The target was bacterial holo-[acyl-carrier-protein] synthase, the enzyme that attaches phosphopantetheine to acyl carrier protein. The site lay where a strand edge runs beside a helix, and the binder was a nanobody. All structures and outcomes here were computed, and none was checked by experiment.

Target sequence: MILGLGTDLIEIERIERSYRRFGHSFLNRVYTPGEIAYCMAKKNYAESLAARFAAKEAGAKALGTGISRGVNWREFEVRRAPGQRPELHLHGRAAQIAARLGIRRLSLSLSHSRTTSIAVVVAED

Starting nanobody: QLQLVESGGGLVQAGGSMRLSCAASRNLDGYVVGWHRQAPGKQRELVAKIDDDGTDYADSVKGRFTISRDNTKNTVYLQMNSLKVEDTAVYYCAARGKTIDVSYWGQGTQVTVSS

Co-folded model of the target and the binder:
């Protein structure tokens, strides 16, 4: 049974501008060390950062929580093994909320145009 | 939620053997399942863990204890051989989700090793 659905759409340039303006202060607030290492190793790092930002927002929407009041950006972590689909991992308060809601599985899909990233998250029992 | 029920504890003489069982209310795919123990006056410690990738053991039990999983019964076992008095503790089964990082604990089962 689907217990939640979230989507988010974000302009890649907004993320690139945030990084250029705030640098690692922005990155460390929003992303895990693993996400930073993965994204910043890519030629088109802003696209990868934007995809993960959208994934965190979509994840929060699927939980019905938002990213506020003790739910941290870094508690929604995107992991991607070579040749595999991206996965959404939950930590901390976000994980506790998901467990309380009976969520057992999260499915994540990412896509983009030249200017925009989108994420879709489905939460299931 | 995921529920875990331990069984198989009791009294055993040093040098003996005992098998603990941890029955789960649901399939354990996607979980790391472990046995922890807490001796009187000591902190709880990981004894053994198992997931889809393999097993791992505390140094104090290597070669004596074996963790295994029966997926058809949603059960994880801890086979304890060559038991020592210092193995006396309450043994807890725990499972942690790999993608949703929450731990679930059983109520514990007492293991007492007499000399």
């Amino acid at each position: 049974m689907i217990l939640g659905l979230g989507t988010d759409l974000i302009e890649i340039e907004r993320i690139e501008r945030s990084y250029r303006r705030f640098g690692h202060s922005f990155l460390n607030r929003v992303y895990t060390p693993g996400e930073i290492a993965y994204c910043m190793a890519k030629k088109n790092y802003a696209e990868s950062l934007a995809a993960r930002f959208a994934a965190k927002e979509a994840g929060a929407k699927a939980l019905g929580t938002g990213i506020s009041r003790g739910v941290n950006w870094r508690e929604f972590e995107v992991r991607r093994a070579p040749g595999q689909r991206p996965e959404l991992h939950l930590h901390g308060r976000a994980a506790q909320i998901a467990a309380r809601l009976g969520i057992r599985r999260l499915s994540l899909s990412l896509s983009h145009s030249r200017t925009t990233s989108i994420a879709v998250v489905v939460a299931e029992d | 939620q995921l529920q875990l029920v331990e069984s198989g504890g009791g009294l055993v003489q040093a040098g003996g053997s005992m098998r603990l069982s941890c029955a789960a209310s649901r399939n354990l795919d996607g979980y790391v399942v472990g046995w922890h123990r807490q001796a009187p006056g000591k902190q709880r410690e990981l004894v053994a863990k198992i997931d889809d990738d393999g097993t791992d053991y505390a140094d104090s039990v290597k070669g004596r204890f074996t963790i295994s999983r029966d997926n058809t019964k949603n059960t994880v076992y801890l086979q304890m051989n060559s038991l020592k008095v210092e193995d006396t503790a309450v043994y807890y089964c725990a499972a942690r989700g790999k993608t949703i990082d929450v731990s679930y604990w059983g109520q514990g089962t007492q293991v007492t090793v007499s000399s």

Numbering ran sequentially along each chain, with no antibody scheme. In the nanobody's CDR3 loop, Thr99 and Asp101 paired backbone to backbone with target Leu90, while Ile100 and Val102 rested against the helix around target Ala95. Arg26 of CDR1 lay against the similarly charged target Arg104. Each mutant was made from, and compared with, the incumbent, meaning the best design up to that point.

Ile100 to Arg, in CDR3, was predicted to be highly unfavorable for binding. Isoleucine had nestled among target Ala95, Ala98, Ile103 and Arg104, whereas the mutant could not be placed reliably. This largely nonpolar pocket probably had no way to accommodate a long, charged side chain.

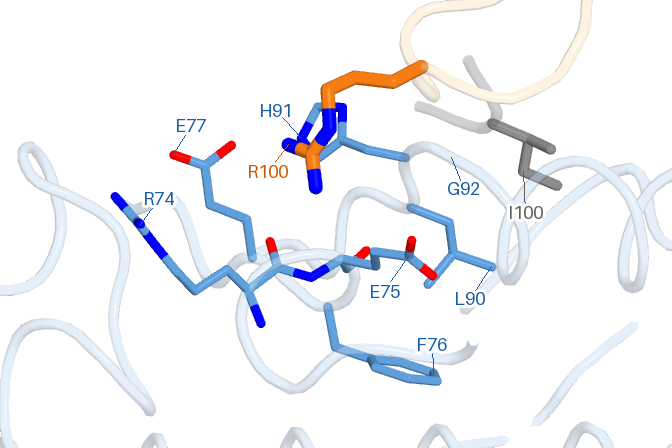
Ile100 to Arg laid onto the earlier pose near target Glu75, Glu77 and Leu90, with the old side chain gray, the new one orange and target residues blue. Throughout, dashed lines are the polar contacts of just the one model drawn; the discussion ignores those that don't recur across predictions.

Thr99 to Gln with Asp101 to Ile, both in CDR3, made predicted binding much weaker. The original residues had held the backbone of target Leu90 and touched His89 and His91 on either side. No dependable arrangement emerged for the mutant, and the effects of the mutations could not be separated.

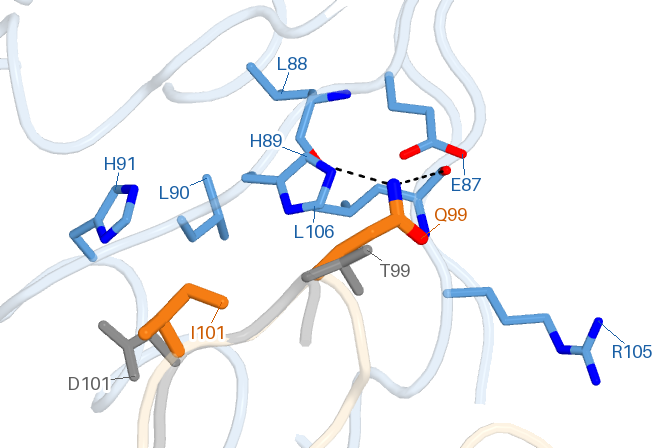
Thr99 to Gln and Asp101 to Ile, with target His89, Leu90 and His91.

Under Tyr31 to Met, in CDR1, the computed affinity rose. Tyrosine had only grazed target Arg104, while the flexible methionine settled against it. Binder Lys98 traded its backbone hydrogen bond to target His89 for a salt bridge with Glu87, and binder Thr99 and Tyr104 gained hydrogen bonds to the target backbone at Leu88 and Ala99, respectively. Some of the benefit may therefore have been indirect. This mutant became the incumbent.

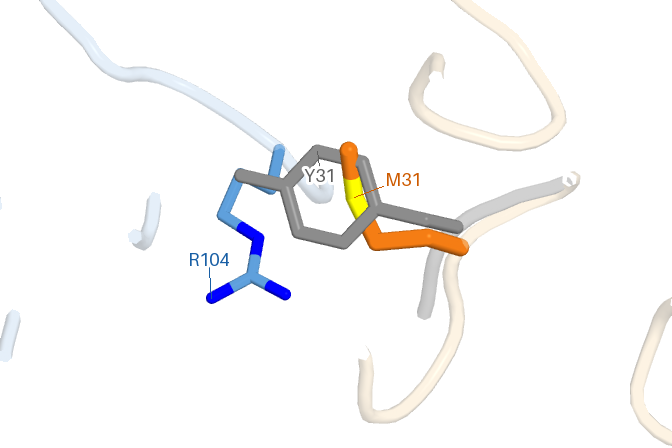
Tyr31 to Met beside target Arg104, with the old binder laid onto the new pose.

For Thr99 to Ser, the predicted change in binding was negligible. Serine, which also carries a hydroxyl, kept the hydrogen bonds to target Leu88 and Leu90 and the contact with His89. The salt bridge to target Glu87 and binder Val102's contact with target Ala99 lapsed, yet threonine's methyl group appeared dispensable. The incumbent stayed.

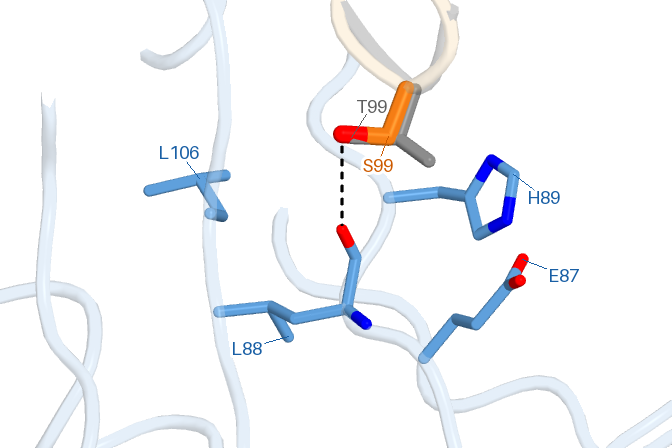
Thr99 to Ser, with target Glu87, Leu88 and His89.

After Ile100 to Thr and Tyr104 to Asn, both in CDR3, the nanobody was expected to bind far more loosely. Isoleucine had filled the pocket beside the helix, and tyrosine had leaned on target Ala99 and bonded to its backbone. The mutant had no convincing placement, possibly because the smaller, polar residues offered too little nonpolar surface.

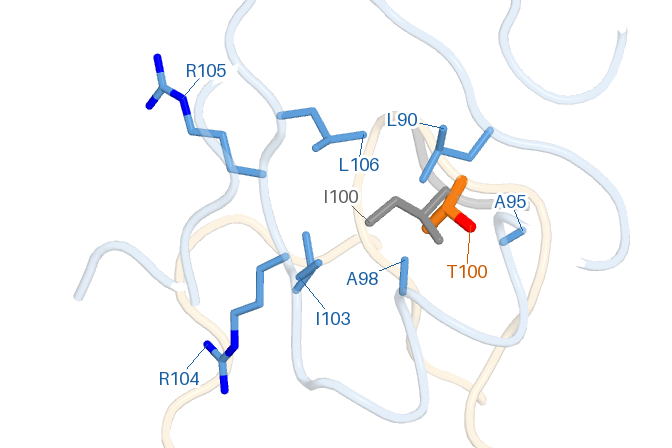
Ile100 to Thr, with target Ala95, Ala98 and Ile103.

Gly97 to Glu, in CDR3, was strongly unfavorable in the prediction. Glycine had sat at the fringe of target Arg104. The glutamate did not pair with that arginine: the nanobody docked differently, with Glu97 forming a salt bridge to target Arg29 and a hydrogen bond to target Trp73. These bonds apparently made a poor substitute for the original interface.

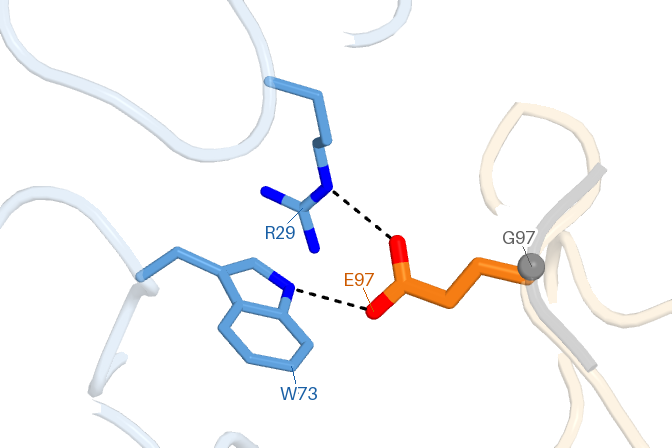
Gly97 to Glu near target Arg29 and Trp73, with the old binder laid onto the new pose.

Asp101 to Pro made modelled binding much weaker. Aspartate had bonded to target His91 and the Leu90 backbone, while proline merely brushed Leu90 and Ala95. Proline lacks an amide hydrogen and restricts the backbone, which probably spoiled the strand pairing. Hydrogen bonds to target Leu88 and Ala99 also disappeared, and extra packing by binder Ile100 did not compensate.

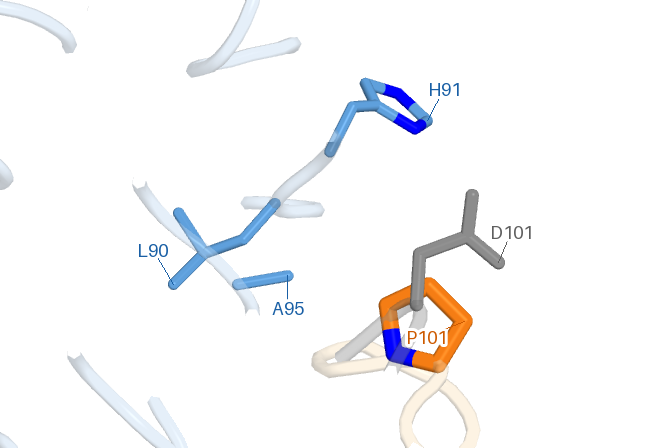
Asp101 to Pro, with target Leu90, His91 and Ala95.

Under Gly97 to Val and Lys98 to Arg, in CDR3, the predicted affinity moved upward. Valine supplied a compact nonpolar surface against target Arg104, which glycine had hardly reached, and arginine preserved the salt bridge to target Glu87. Binder Ile100 exchanged its contact with target Arg104 for one with Leu106, although the hydrogen bond to target Leu88 was lost. Closer packing was a plausible cause, but neither mutation was tested alone. Both entered the incumbent.

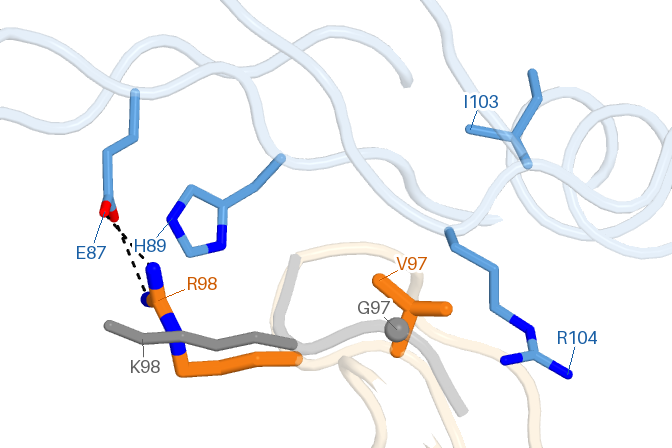
Gly97 to Val and Lys98 to Arg, with target Glu87, His89 and Arg104.

For Asp29 to Arg with Met31 to Tyr, in CDR1, the computed change in binding was an increase. Arginine kept the backbone hydrogen bond to target Arg104 and also reached the backbone of target Asp125, which may have outweighed bringing positive charges together. The restored tyrosine now lay against Arg104 as methionine had, while binder Tyr104 lost its bond to target Ala99. The pair was carried forward, with the credit unresolved.

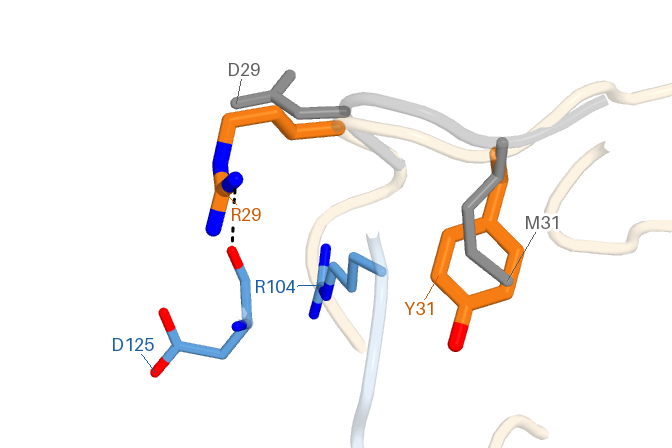
Asp29 to Arg and Met31 to Tyr, with target Arg104 and Asp125.

After Arg29 to Gln and Thr99 to Phe, much looser binding was predicted. Glutamine retained the backbone bond to target Arg104 but lost the one to Asp125. Phenylalanine kept threonine's contacts and spread across target Ile103 through Leu106. More contact did not mean a better fit: the ring may have crowded the strand edge, and the missing bond may also have mattered.

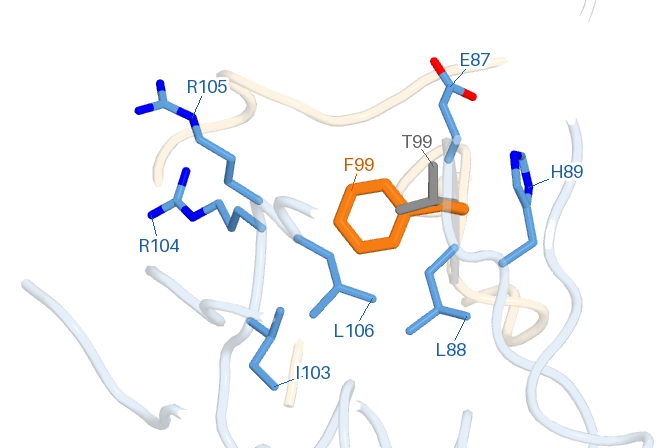
Thr99 to Phe, with target His89, Ile103, Arg105 and Leu106.

Arg98 to Lys with Asp101 to Thr was computed to be unfavorable. Lysine still formed the salt bridge with target Glu87. Threonine kept aspartate's bonding partners, added a hydrogen bond to the target Leu90 backbone and rested on His91. These contacts did not explain the decline.

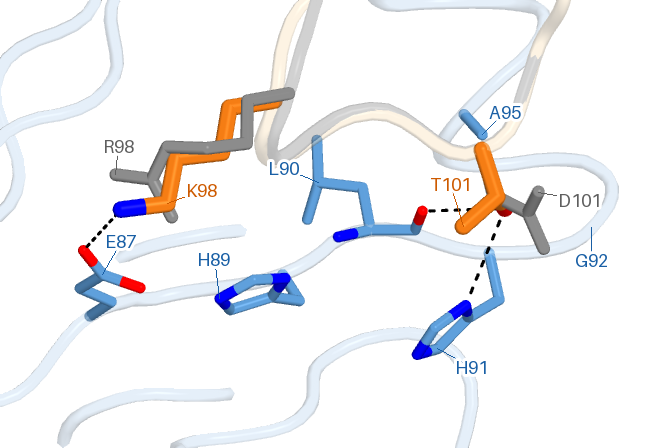
Arg98 to Lys and Asp101 to Thr, with target Glu87, Leu90 and His91.

Val102 to Asn, in CDR3, made little difference to predicted binding. Valine had touched target Ala95, Gln96 and Ala99, and asparagine stayed against the alanines. Tolerance of a polar residue suggested a partly exposed position on the helix. The incumbent kept valine.

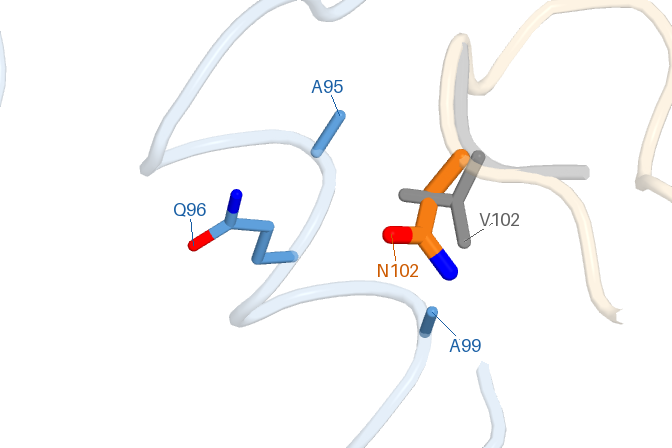
Val102 to Asn, with target Ala95, Gln96 and Ala99.

Under Gly30 to Pro in CDR1 and Thr99 to Val in CDR3, the modelled affinity fell sharply. Proline pressed on target Arg104, which glycine had only skimmed, and neighboring binder Arg29 lost its hydrogen bonds to target Arg104 and Asp125. Valine preserved the strand pairing and added contact with target Leu106. The losses clustered in CDR1, suggesting that the rigid proline had distorted that loop.

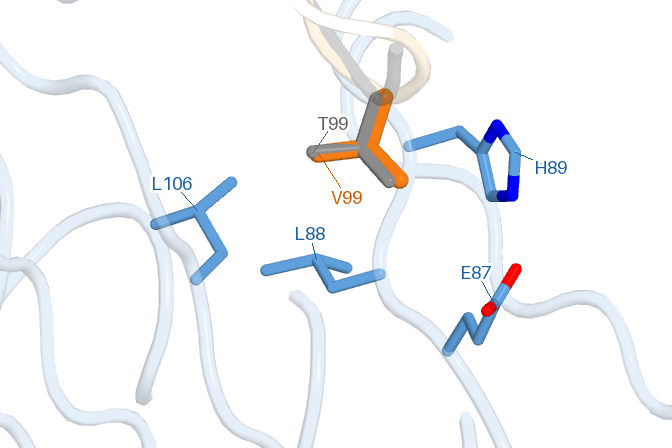
Thr99 to Val, with target His89 and Leu106.

For Arg29 to Asn with Ile100 to Tyr, the predicted change in binding was a decrease. The shorter asparagine held target Arg104 through the backbone but no longer reached Asp125. Tyrosine stayed at the pocket, gaining target Leu90, Ala99 and a bond to the Ile103 backbone while losing Leu106. Binder Thr99 also came away from target His89. Either the lost reach or the ring's different fit could have been responsible.

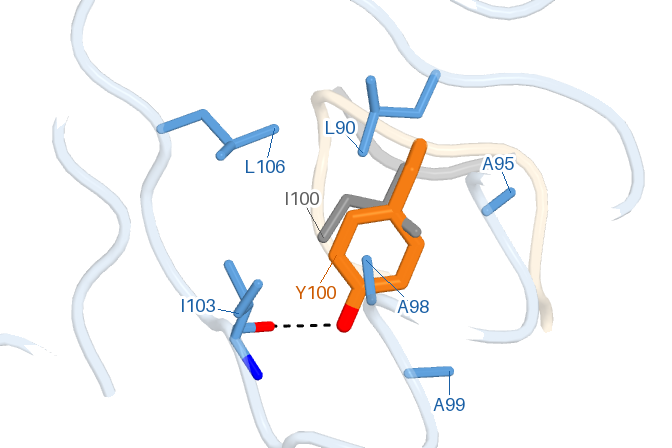
Ile100 to Tyr, with target Leu90, Ala95, Ala98 and Ile103.

After Asn27 to Asp in CDR1 and Thr99 to Leu in CDR3, the nanobody was expected to bind much less tightly. Aspartate replaced a backbone hydrogen bond to target Arg104 with a salt bridge. Leucine kept the strand pairing and added contact with target Glu87 and Leu106. Nothing in these contacts clearly accounted for the drop, though extra bulk at position 99 was again a candidate.

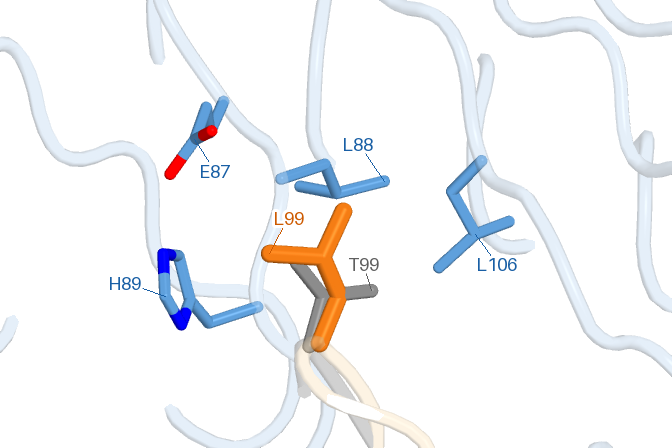
Thr99 to Leu, with target Glu87, His89 and Leu106.

Arg29 to Tyr with Val97 to Tyr was predicted to be very unfavorable. Tyr29 gave up arginine's bonds to target Arg104 and Asp125 and found no lasting partner. Tyr97 bonded to the Arg104 backbone and extended valine's packing to target Arg105, but binder Tyr31 lost its hold on Arg104 and binder Arg26 drew near that like charge. The new rings may have unsettled CDR1.

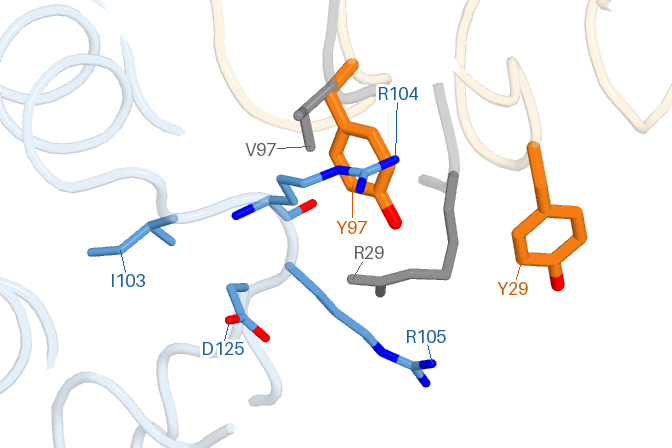
Arg29 to Tyr and Val97 to Tyr, with target Arg104, Arg105 and Asp125.

Asp101 to Thr with Tyr104 to Leu made computed binding weaker. Threonine again added contacts at target Leu90 and His91. Leucine, like tyrosine, scarcely met target Ala99, and binder Val102 lost its contact there. A second decline involving Thr101 suggested a preference for aspartate, although neither mutant isolated it.

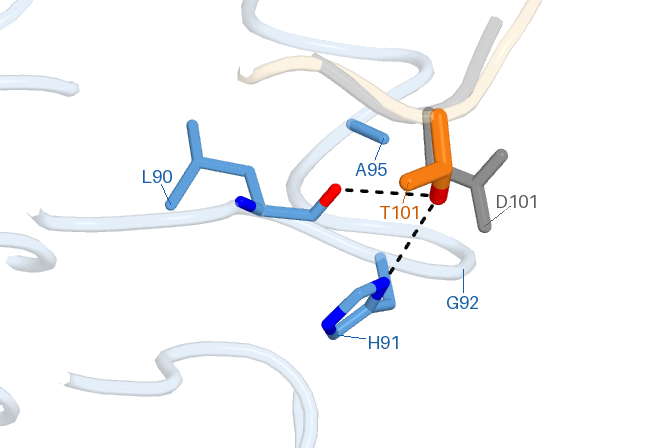
Asp101 to Thr, with target Leu90, His91 and Ala95.

Under Asn27 to Tyr, the predicted affinity stayed about level. The hydrogen bond to target Arg104 came from the binder's backbone and survived the swap, which probably explained why so different a side chain was tolerated. The incumbent was unchanged.

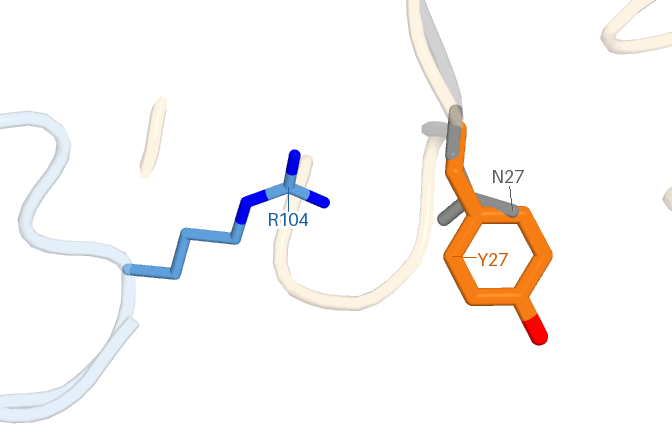
Asn27 to Tyr beside target Arg104.

For Gly30 to Asn with Thr99 to Val, essentially no change in binding was predicted. Asparagine, like glycine, made only glancing contact around target Arg104. Valine maintained the contacts with target His89 and Leu90 and added Leu106. Its tolerance here, as a close match to threonine in shape, pointed to proline as the likelier problem in the earlier pairing. Neither mutation was kept.

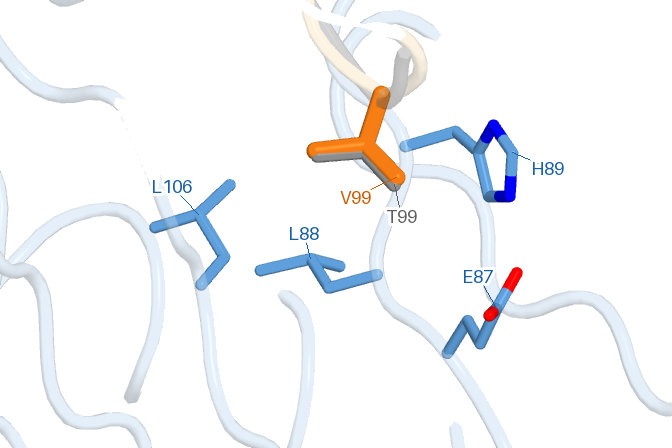
Thr99 to Val, with target Glu87, His89 and Leu106.

The best design overall was the incumbent formed by Asp29 to Arg and Met31 to Tyr. With position 31 back at tyrosine, it differed from the start by Asp29 to Arg, Gly97 to Val and Lys98 to Arg. It was predicted to bind far better than the start, and its interface was modelled with confidence.

Final nanobody: QLQLVESGGGLVQAGGSMRLSCAASRNLRGYVVGWHRQAPGKQRELVAKIDDDGTDYADSVKGRFTISRDNTKNTVYLQMNSLKVEDTAVYYCAARVRTIDVSYWGQGTQVTVSS

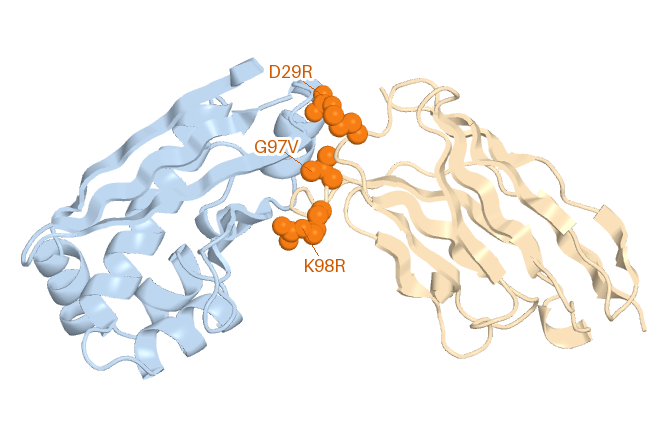
The whole final complex, with the target pale blue, the binder pale orange and the side chains that differ from the start as orange spheres.

Taken together, the predictions favored a CDR3 whose backbone paired with target Leu90 through binder positions 99 and 101. Position 99 suited a small residue such as threonine, serine or valine, and aspartate did best at 101, beside target His91. Between them, nonpolar Ile100 fitted the pocket of target Ala95, Ala98, Ile103 and Leu106. The preferred design also set a positive residue at 98 opposite target Glu87, placed Val97 and Tyr31 against target Arg104, and reached the backbone of target Asp125 with the long Arg29. Binder positions 27 and 102 tolerated tyrosine and asparagine, respectively.

The predictions most clearly disfavored arginine at binder position 100, glutamate at 97 and proline at 101. On the less direct evidence of paired mutations, they also argued against larger side chains at 99, proline at 30, threonine at 101, and replacing Arg29 or Ile100, even where the substitute made more contacts.